# Designing a nanobody against a bacterial HEPN domain protein

This site on a bacterial HEPN domain-containing protein poses a problem of mixed chemistry. Its helices set acidic side chains beside hydrophobic ones and lead into a loop-like C-terminal tail, so a binder has to cover nonpolar surface while accommodating the charges next to it.

Target sequence: MTEEVAALVKYRLQAAQDSLEEAELLLKEEKYRGAMNRVYYSMFYATLALLATRQLSAAKHSGVMSLFHKEFVKAGVFPKEVAKFLTIAFDLRTKSDYKDVMAPAKERVEELLGDAKVFVAKSREVAEELLTMRNVDNSSSGLESTGLIRGFTL

Starting nanobody (VHH): QVQLVESGGGLVQAGGSLRLSCAASGRIDSPNAMGWFRQAPGKEREFVAAIARITGLTYYADSVKGRFTISRDNAKNTVYLQMNSLKPEDTAVYYCAAIQFKFGSGGFEILIYWGQGTQVTVSS

Predicted structure:
Amino acid sequence: MTEEVAALVKYRLQAAQDSLEEAELLLKEEKYRGAMNRVYYSMFYATLALLATRQLSAAKHSGVMSLFHKEFVKAGVFPKEVAKFLTIAFDLRTKSDYKDVMAPAKERVEELLGDAKVFVAKSREVAEELLTMRNVDNSSSGLESTGLIRGFTL
Amino acid sequence: QVQLVESGGGLVQAGGSLRLSCAASGRIDSPNAMGWFRQAPGKEREFVAAIARITGLTYYADSVKGRFTISRDNAKNTVYLQMNSLKPEDTAVYYCAAIQFKFGSGGFEILIYWGQGTQVTVSS
């Protein structure tokens, strides 16, 4: 695990958090279509952060979904009940790409924003654990009785 | 004020088994993982096994994989290391560890809180 991987994970988790904050602002301004877009991207960026912990990527959103489900949900690393929030938002995004789809109701945006907050928080916890576990083999040098080990790389 | 207390070490013949326990007390509210490291005389402390708090994932050093099993009892706030098929090269002081990940401004930090250690000696 390199500093570059940890930096990418941190950046994507920050992008997820920024998207949640943007969704809240758009919701307050009664811009429900925009708010829902930010809800989706908050979870998408969090998912990209999870993929980065295993150096996985895909060119398309559907490929990102597939890798996430295979490597995290099916593998038991990420809880199924939280993972469904991304699936719901992805399906809604796909439908909203058709111009005739009405803007979502306020109550629907509020519900999914709450769900996205749970998803992003869980993603952060899981990402931090995965980074921890990938670095334990490299932590033996310089250890003390109350050690502070920094993950600086070359 | 965090305390990690290991127990279960001792002398055993090659091929035997031991079970180490580590009871945590004090404020270790959110370690990302708990685990075991070991240090043989004249060598650096090395990773043995760890178990993640939320995901329950386990990781093992290659030298112990298939012989050692790490587990956790959440009700007792205790982690265990079942060591089977012990070899003389497993002889070491075994340290319980609570492991915390933290993002920093230019990277990340791994914070490790150590126990006092328990001696495991495997005789041939």

Residues are numbered sequentially along each chain, without an antibody numbering scheme. All structures and outcomes here are computed, with each sequence change judged from a predicted interface and nothing measured. Each candidate makes one or more substitutions in the nanobody and is compared with the parent sequence, the best design up to that point.

## 1. A52P

A52P performs on a par with the parent sequence in silico and is not kept. This CDR2 position rests against target E129 and M133 as either alanine or proline, so the ring appears to fit without adding anything useful.

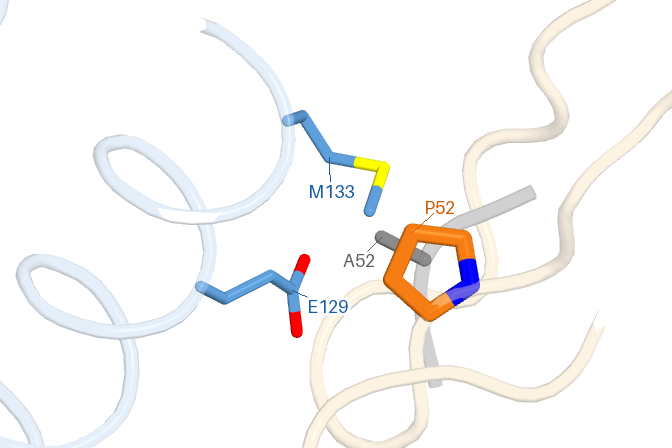
A52P beside target E129 and M133, with the old side chain gray, the new one orange and target residues blue. In every panel, a dashed line is a polar contact in that particular model; only those that persist from model to model count as bonds in the text.

## 2. A52F/G107T/L111Y

This candidate underperforms badly in silico, and the model cannot place it with confidence. In the parent sequence, A52 lies against target E129 and M133, while CDR3 residues G107 and L111 only graze the target. Every substitution adds bulk, so crowding is plausible, but none can be singled out.

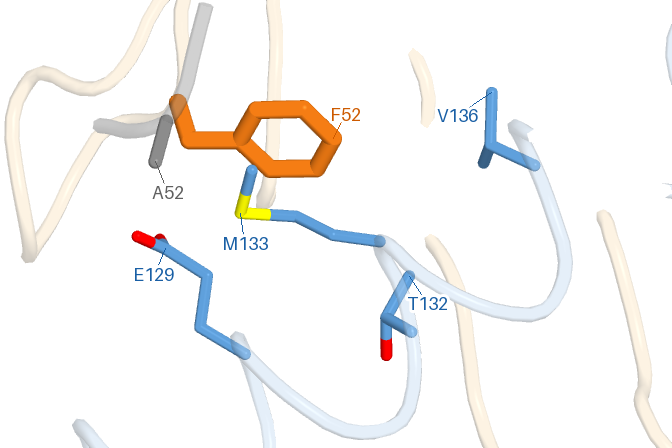
A52F with target E129, T132, M133 and V136.

## 3. A52M

With A52M, in silico performance is essentially unchanged, and alanine stays. Methionine meets the same target residues, E129 and M133, while binder F103 loses touch with target L13. There seems to be room for a flexible side chain but no reward for it.

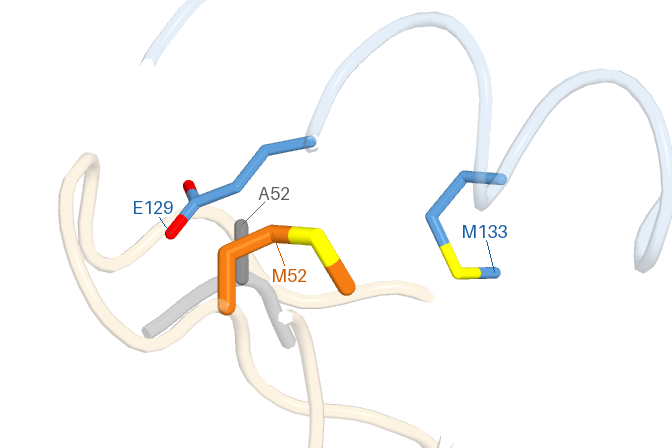
A52M with target E129 and M133.

## 4. F101V

F101V underperforms the parent sequence by a wide margin in silico. The CDR3 phenylalanine lies across target E128, L131 and T132, and with valine no reliable binding arrangement emerges. The short, branched side chain probably cannot cover this stretch of helix.

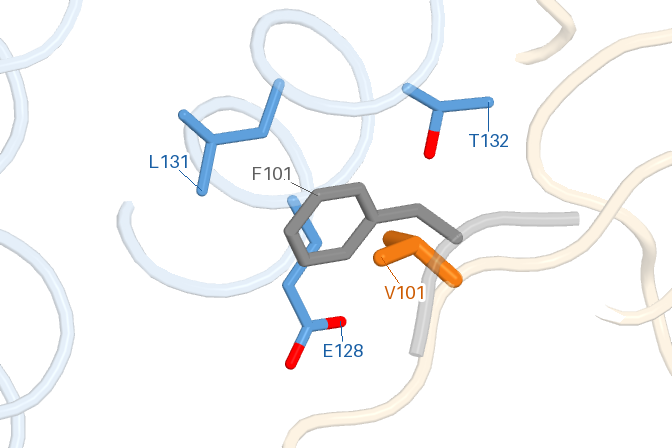
F101V with target E128, L131 and T132.

## 5. N32D

N32D also underperforms severely in silico. In CDR1, asparagine contacts target E129 and T132, whereas the aspartate version yields no dependable complex. The two side chains are nearly the same shape, which points to repulsion from target E129 and nearby E128 as the likely cause.

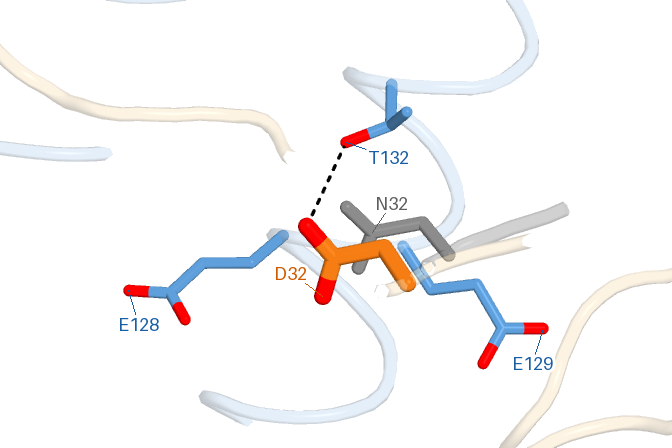
N32D with target E128, E129 and T132.

## 6. I54T

I54T outperforms in silico and becomes the parent sequence. The CDR2 isoleucine leans on target E125 and E129. Threonine keeps the backbone hydrogen bond to E129, adds side-chain hydrogen bonds to both glutamates and touches target K122. A hydroxyl plausibly suits these carboxylates better than a hydrocarbon does.

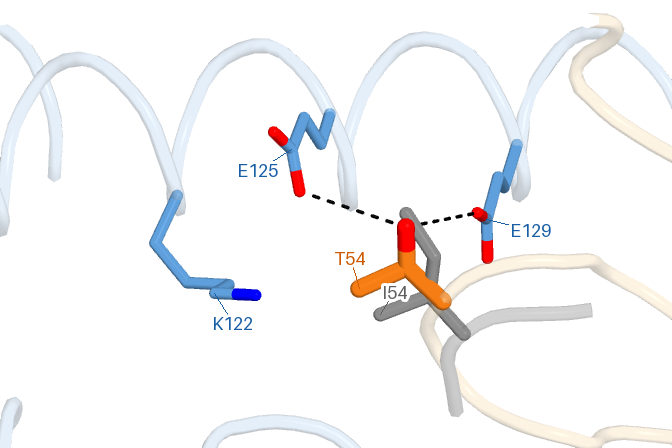
I54T with target K122, E125 and E129.

## 7. T55V

Next door, T55V outperforms the parent sequence in silico and is carried forward. Valine gives up threonine's side-chain hydrogen bond to target E129, keeps the backbone one, and contacts target V77 as well as V126. Trading a hydroxyl for a methyl likely suits this nonpolar patch. The gain comes even though binder T54 loses its bond to target E125.

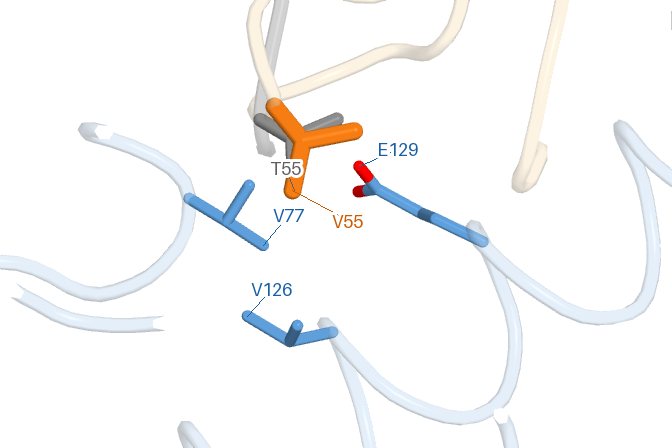
T55V with target V77, V126 and E129.

## 8. L57A

L57A underperforms in silico, so leucine is retained. This CDR2 residue only brushes target L130 and M133, and alanine keeps just a faint contact with M133. Such light contacts hardly explain the loss, though leucine may shield the hydrophobic patch or support the loop.

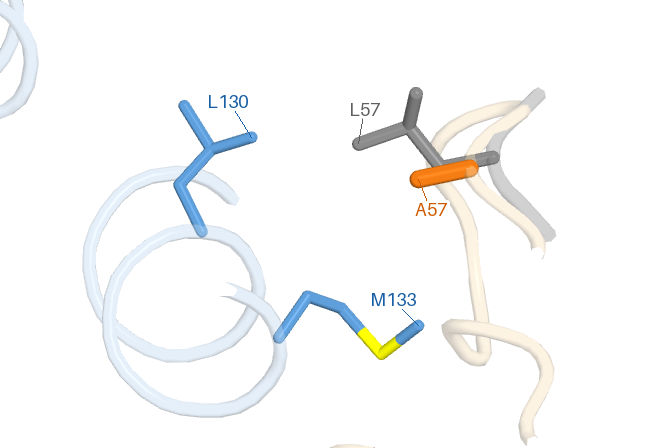
L57A with target L130 and M133.

## 9. L111I

L111I matches the parent sequence in silico and is not adopted. Leucine in CDR3 lies against R150 in the target's tail, while isoleucine finds no consistent partner. That contact apparently contributes little.

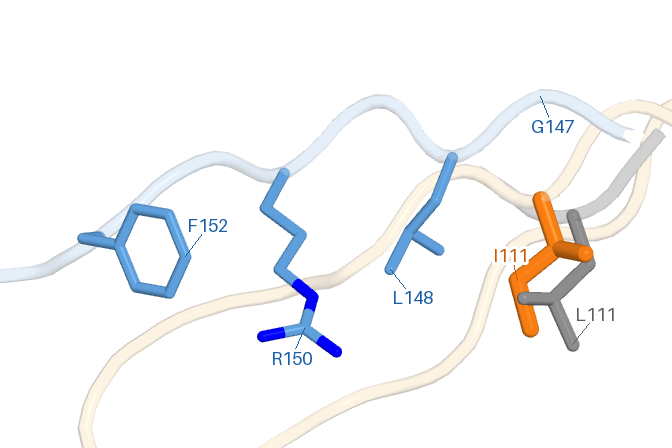
L111I with target G147, L148, R150 and F152.

## 10. T54I/F101L/G106A

Together these substitutions underperform in silico and are discarded. Restoring I54 removes the side-chain hydrogen bond to target E129. L101 still reaches target L131 and T132, and A106 loses glycine's glancing contact with target E3. The comparison in candidate 6 makes the reversion a likely contributor, but the cost of the other two is unresolved.

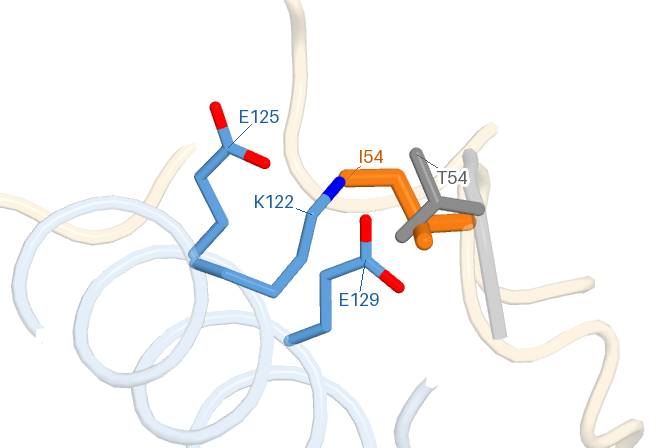
T54I with target K122, E125 and E129.

## 11. T54K/V55L/I112L

The candidate underperforms heavily in silico. K54 forms a salt bridge with target E125 but lacks threonine's side-chain bond to E129, and L55 loses target V77. In CDR3, L112 only skims the tail, where I112 contacts target I149 and makes backbone hydrogen bonds with R150 and F152. Any of these losses could outweigh the new ion pair.

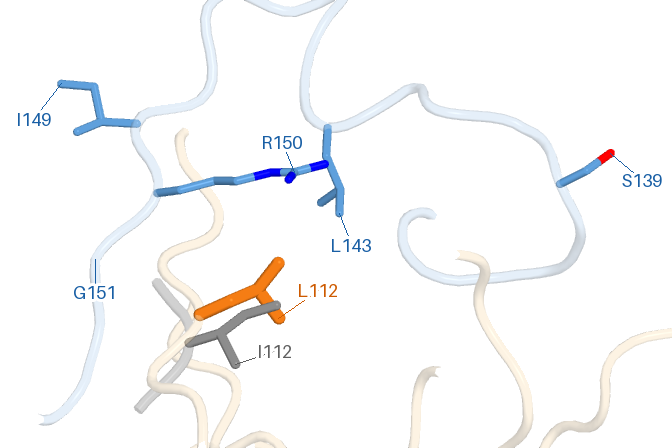
I112L with target S139, L143, I149, R150 and G151.

## 12. R53K/V55I/I110L

These conservative substitutions leave in silico performance about level, and the parent sequence stands. K53, like arginine, is only marginally in contact with target E129. I55 extends to target E129 and L130, and CDR3 residue L110 adds target T132 while keeping N135. Binder G104 loses its backbone bond to target K10, so small gains and losses may cancel.

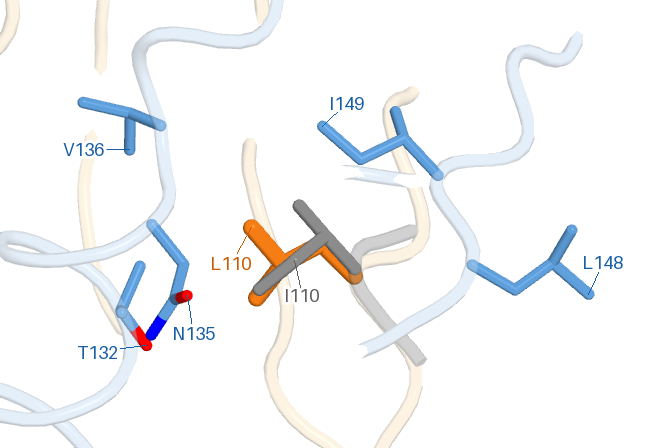
I110L with target T132, N135, V136, L148 and I149.

## 13. G107D/F108Y/L111V

In silico, this CDR3 combination underperforms the parent sequence. Y108 gains target T2 and E3 and a hydrogen bond to target N135, but loses G147. V111 touches target F152 in place of R150. D107 puts a negative charge near target E3, a possible penalty, although the contact is faint and the substitution is not tested alone.

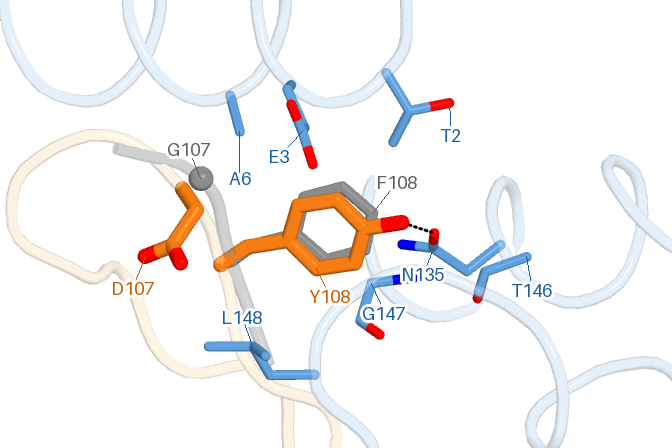
F108Y and G107D with target T2, E3, A6, N135 and L148.

## 14. S105E

S105E makes no appreciable difference in silico and is dropped. The CDR3 serine sits at the fringe of target K10. Glutamate could in principle pair with that lysine, but it makes no lasting contact and probably stays in solvent.

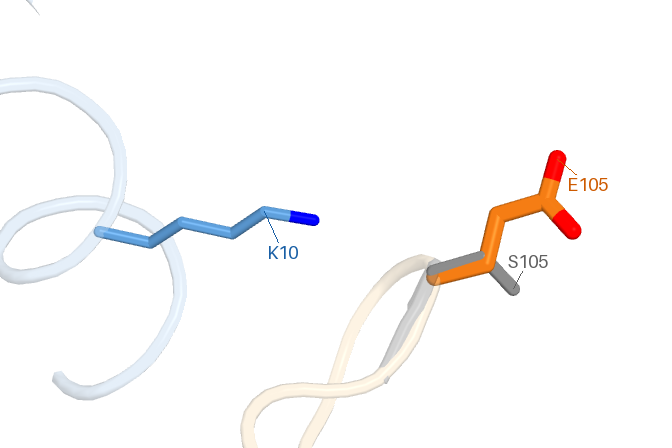
S105E with target K10.

## 15. T54R/F103W/L111M

This set underperforms sharply in silico. R54 forms a salt bridge with target E125, but comes close to the like-charged K122 and lacks the side-chain bond to E129. In CDR3, W103 hydrogen-bonds to target E128 while losing the hydrophobic A6 and L13 that phenylalanine reaches, and M111 adds target F152. Charge repulsion and poorer aromatic fit are both possible causes.

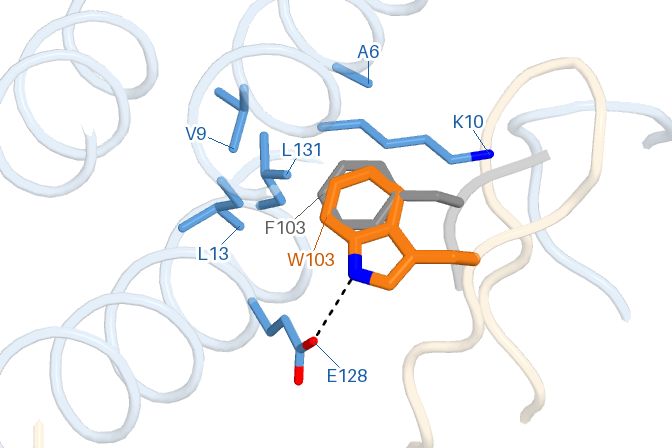
F103W with target A6, V9, K10, L13, E128 and L131.

## 16. V55I

On its own, V55I ties with the parent sequence in silico, and valine remains. Isoleucine keeps target V77 and V126 and also reaches E129 and L130. The added contact brings no benefit, suggesting that valine already covers what matters.

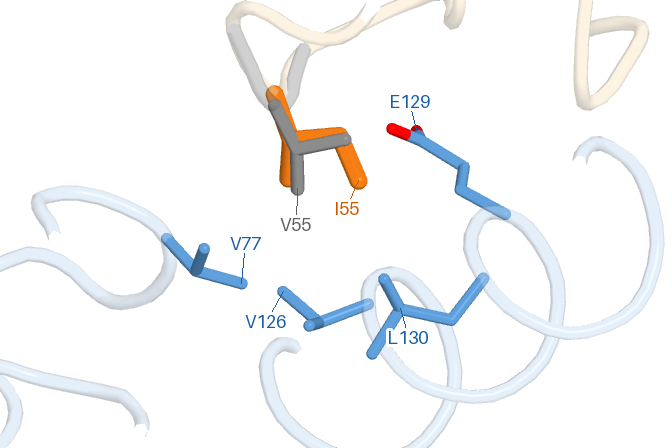
V55I with target V77, V126, E129 and L130.

## 17. N32S/I110L/I112F

This candidate outperforms in silico and takes over as the parent sequence. S32 keeps target E129 and T132 but no longer touches E128, and L110 adds target T132 to its contact with N135. F112 meets target S139 in place of I149. The binding geometry shifts, and positions 110 and 112 give up their backbone hydrogen bonds to the tail. A better fit along the helix may be responsible, but no single substitution can be credited.

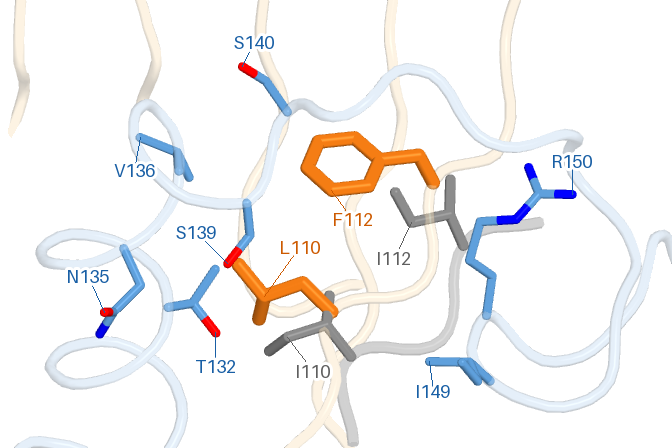
I110L and I112F with target T132, N135, S139, I149 and R150.

## 18. L111I

In the new background, L111I again performs comparably in silico and is not kept. Leucine just grazes target R150 and isoleucine just grazes L148, consistent with a peripheral position.

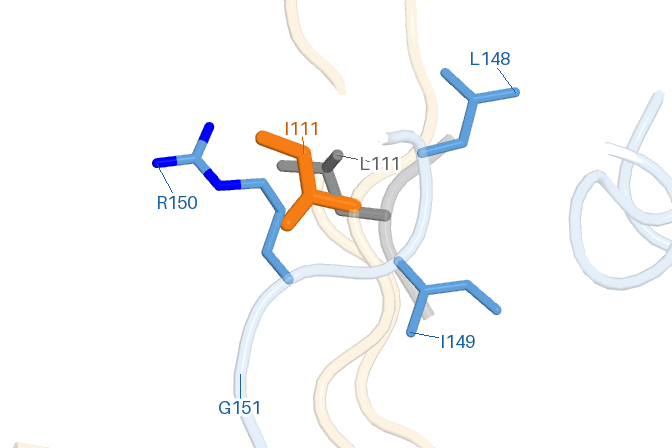
L111I with target L148, I149, R150 and G151.

## The resulting design

The best design is candidate 17, which carries N32S/I54T/T55V/I110L/I112F. It far outperforms the starting nanobody in silico, and its interface is predicted with confidence.

Final sequence: QVQLVESGGGLVQAGGSLRLSCAASGRIDSPSAMGWFRQAPGKEREFVAAIARTVGLTYYADSVKGRFTISRDNAKNTVYLQMNSLKPEDTAVYYCAAIQFKFGSGGFELLFYWGQGTQVTVSS

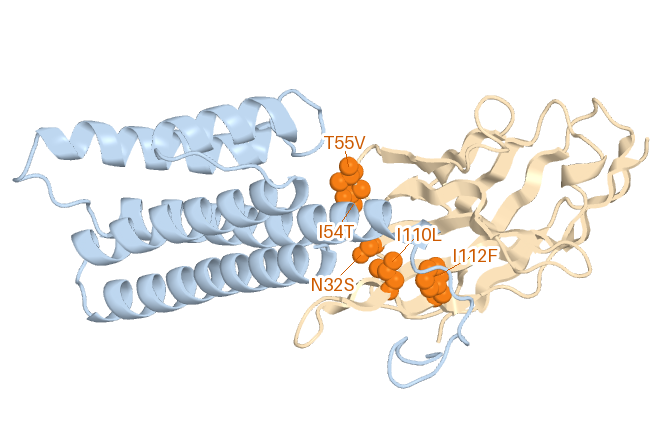
The whole final complex, with the target pale blue, the binder pale orange and side chains that differ from the start as orange spheres.

## What this target wants from a binder

The predictions favor an interface centered on the target helix from E125 to D137. In the binder's CDR2, they favor a small hydrogen-bond donor at 54, where threonine engages target E129, and a β-branched hydrophobe at 55, valine or isoleucine, against target V77 and V126. Leucine is preferred to alanine at 57, near target M133, while position 52 accepts alanine, proline or methionine. Position 32 is best kept neutral beside the target's glutamates.

In CDR3, the modelled interface has F101 covering target L131 and T132, and F103 spanning V9, K10, L13 and L131. Binder L110 and F112 are favored as a set with S32. Binder positions 105 and 111 look peripheral, and contacts with the target's tail vary enough between models to be a poor guide.

The clearest things to avoid are valine at binder position 101 and aspartate at 32. Lysine or arginine at 54, tryptophan at 103 and phenylalanine at 52 also warrant caution, though each appears only alongside other substitutions. Extra contacts, even salt bridges, do not by themselves promise stronger predicted binding.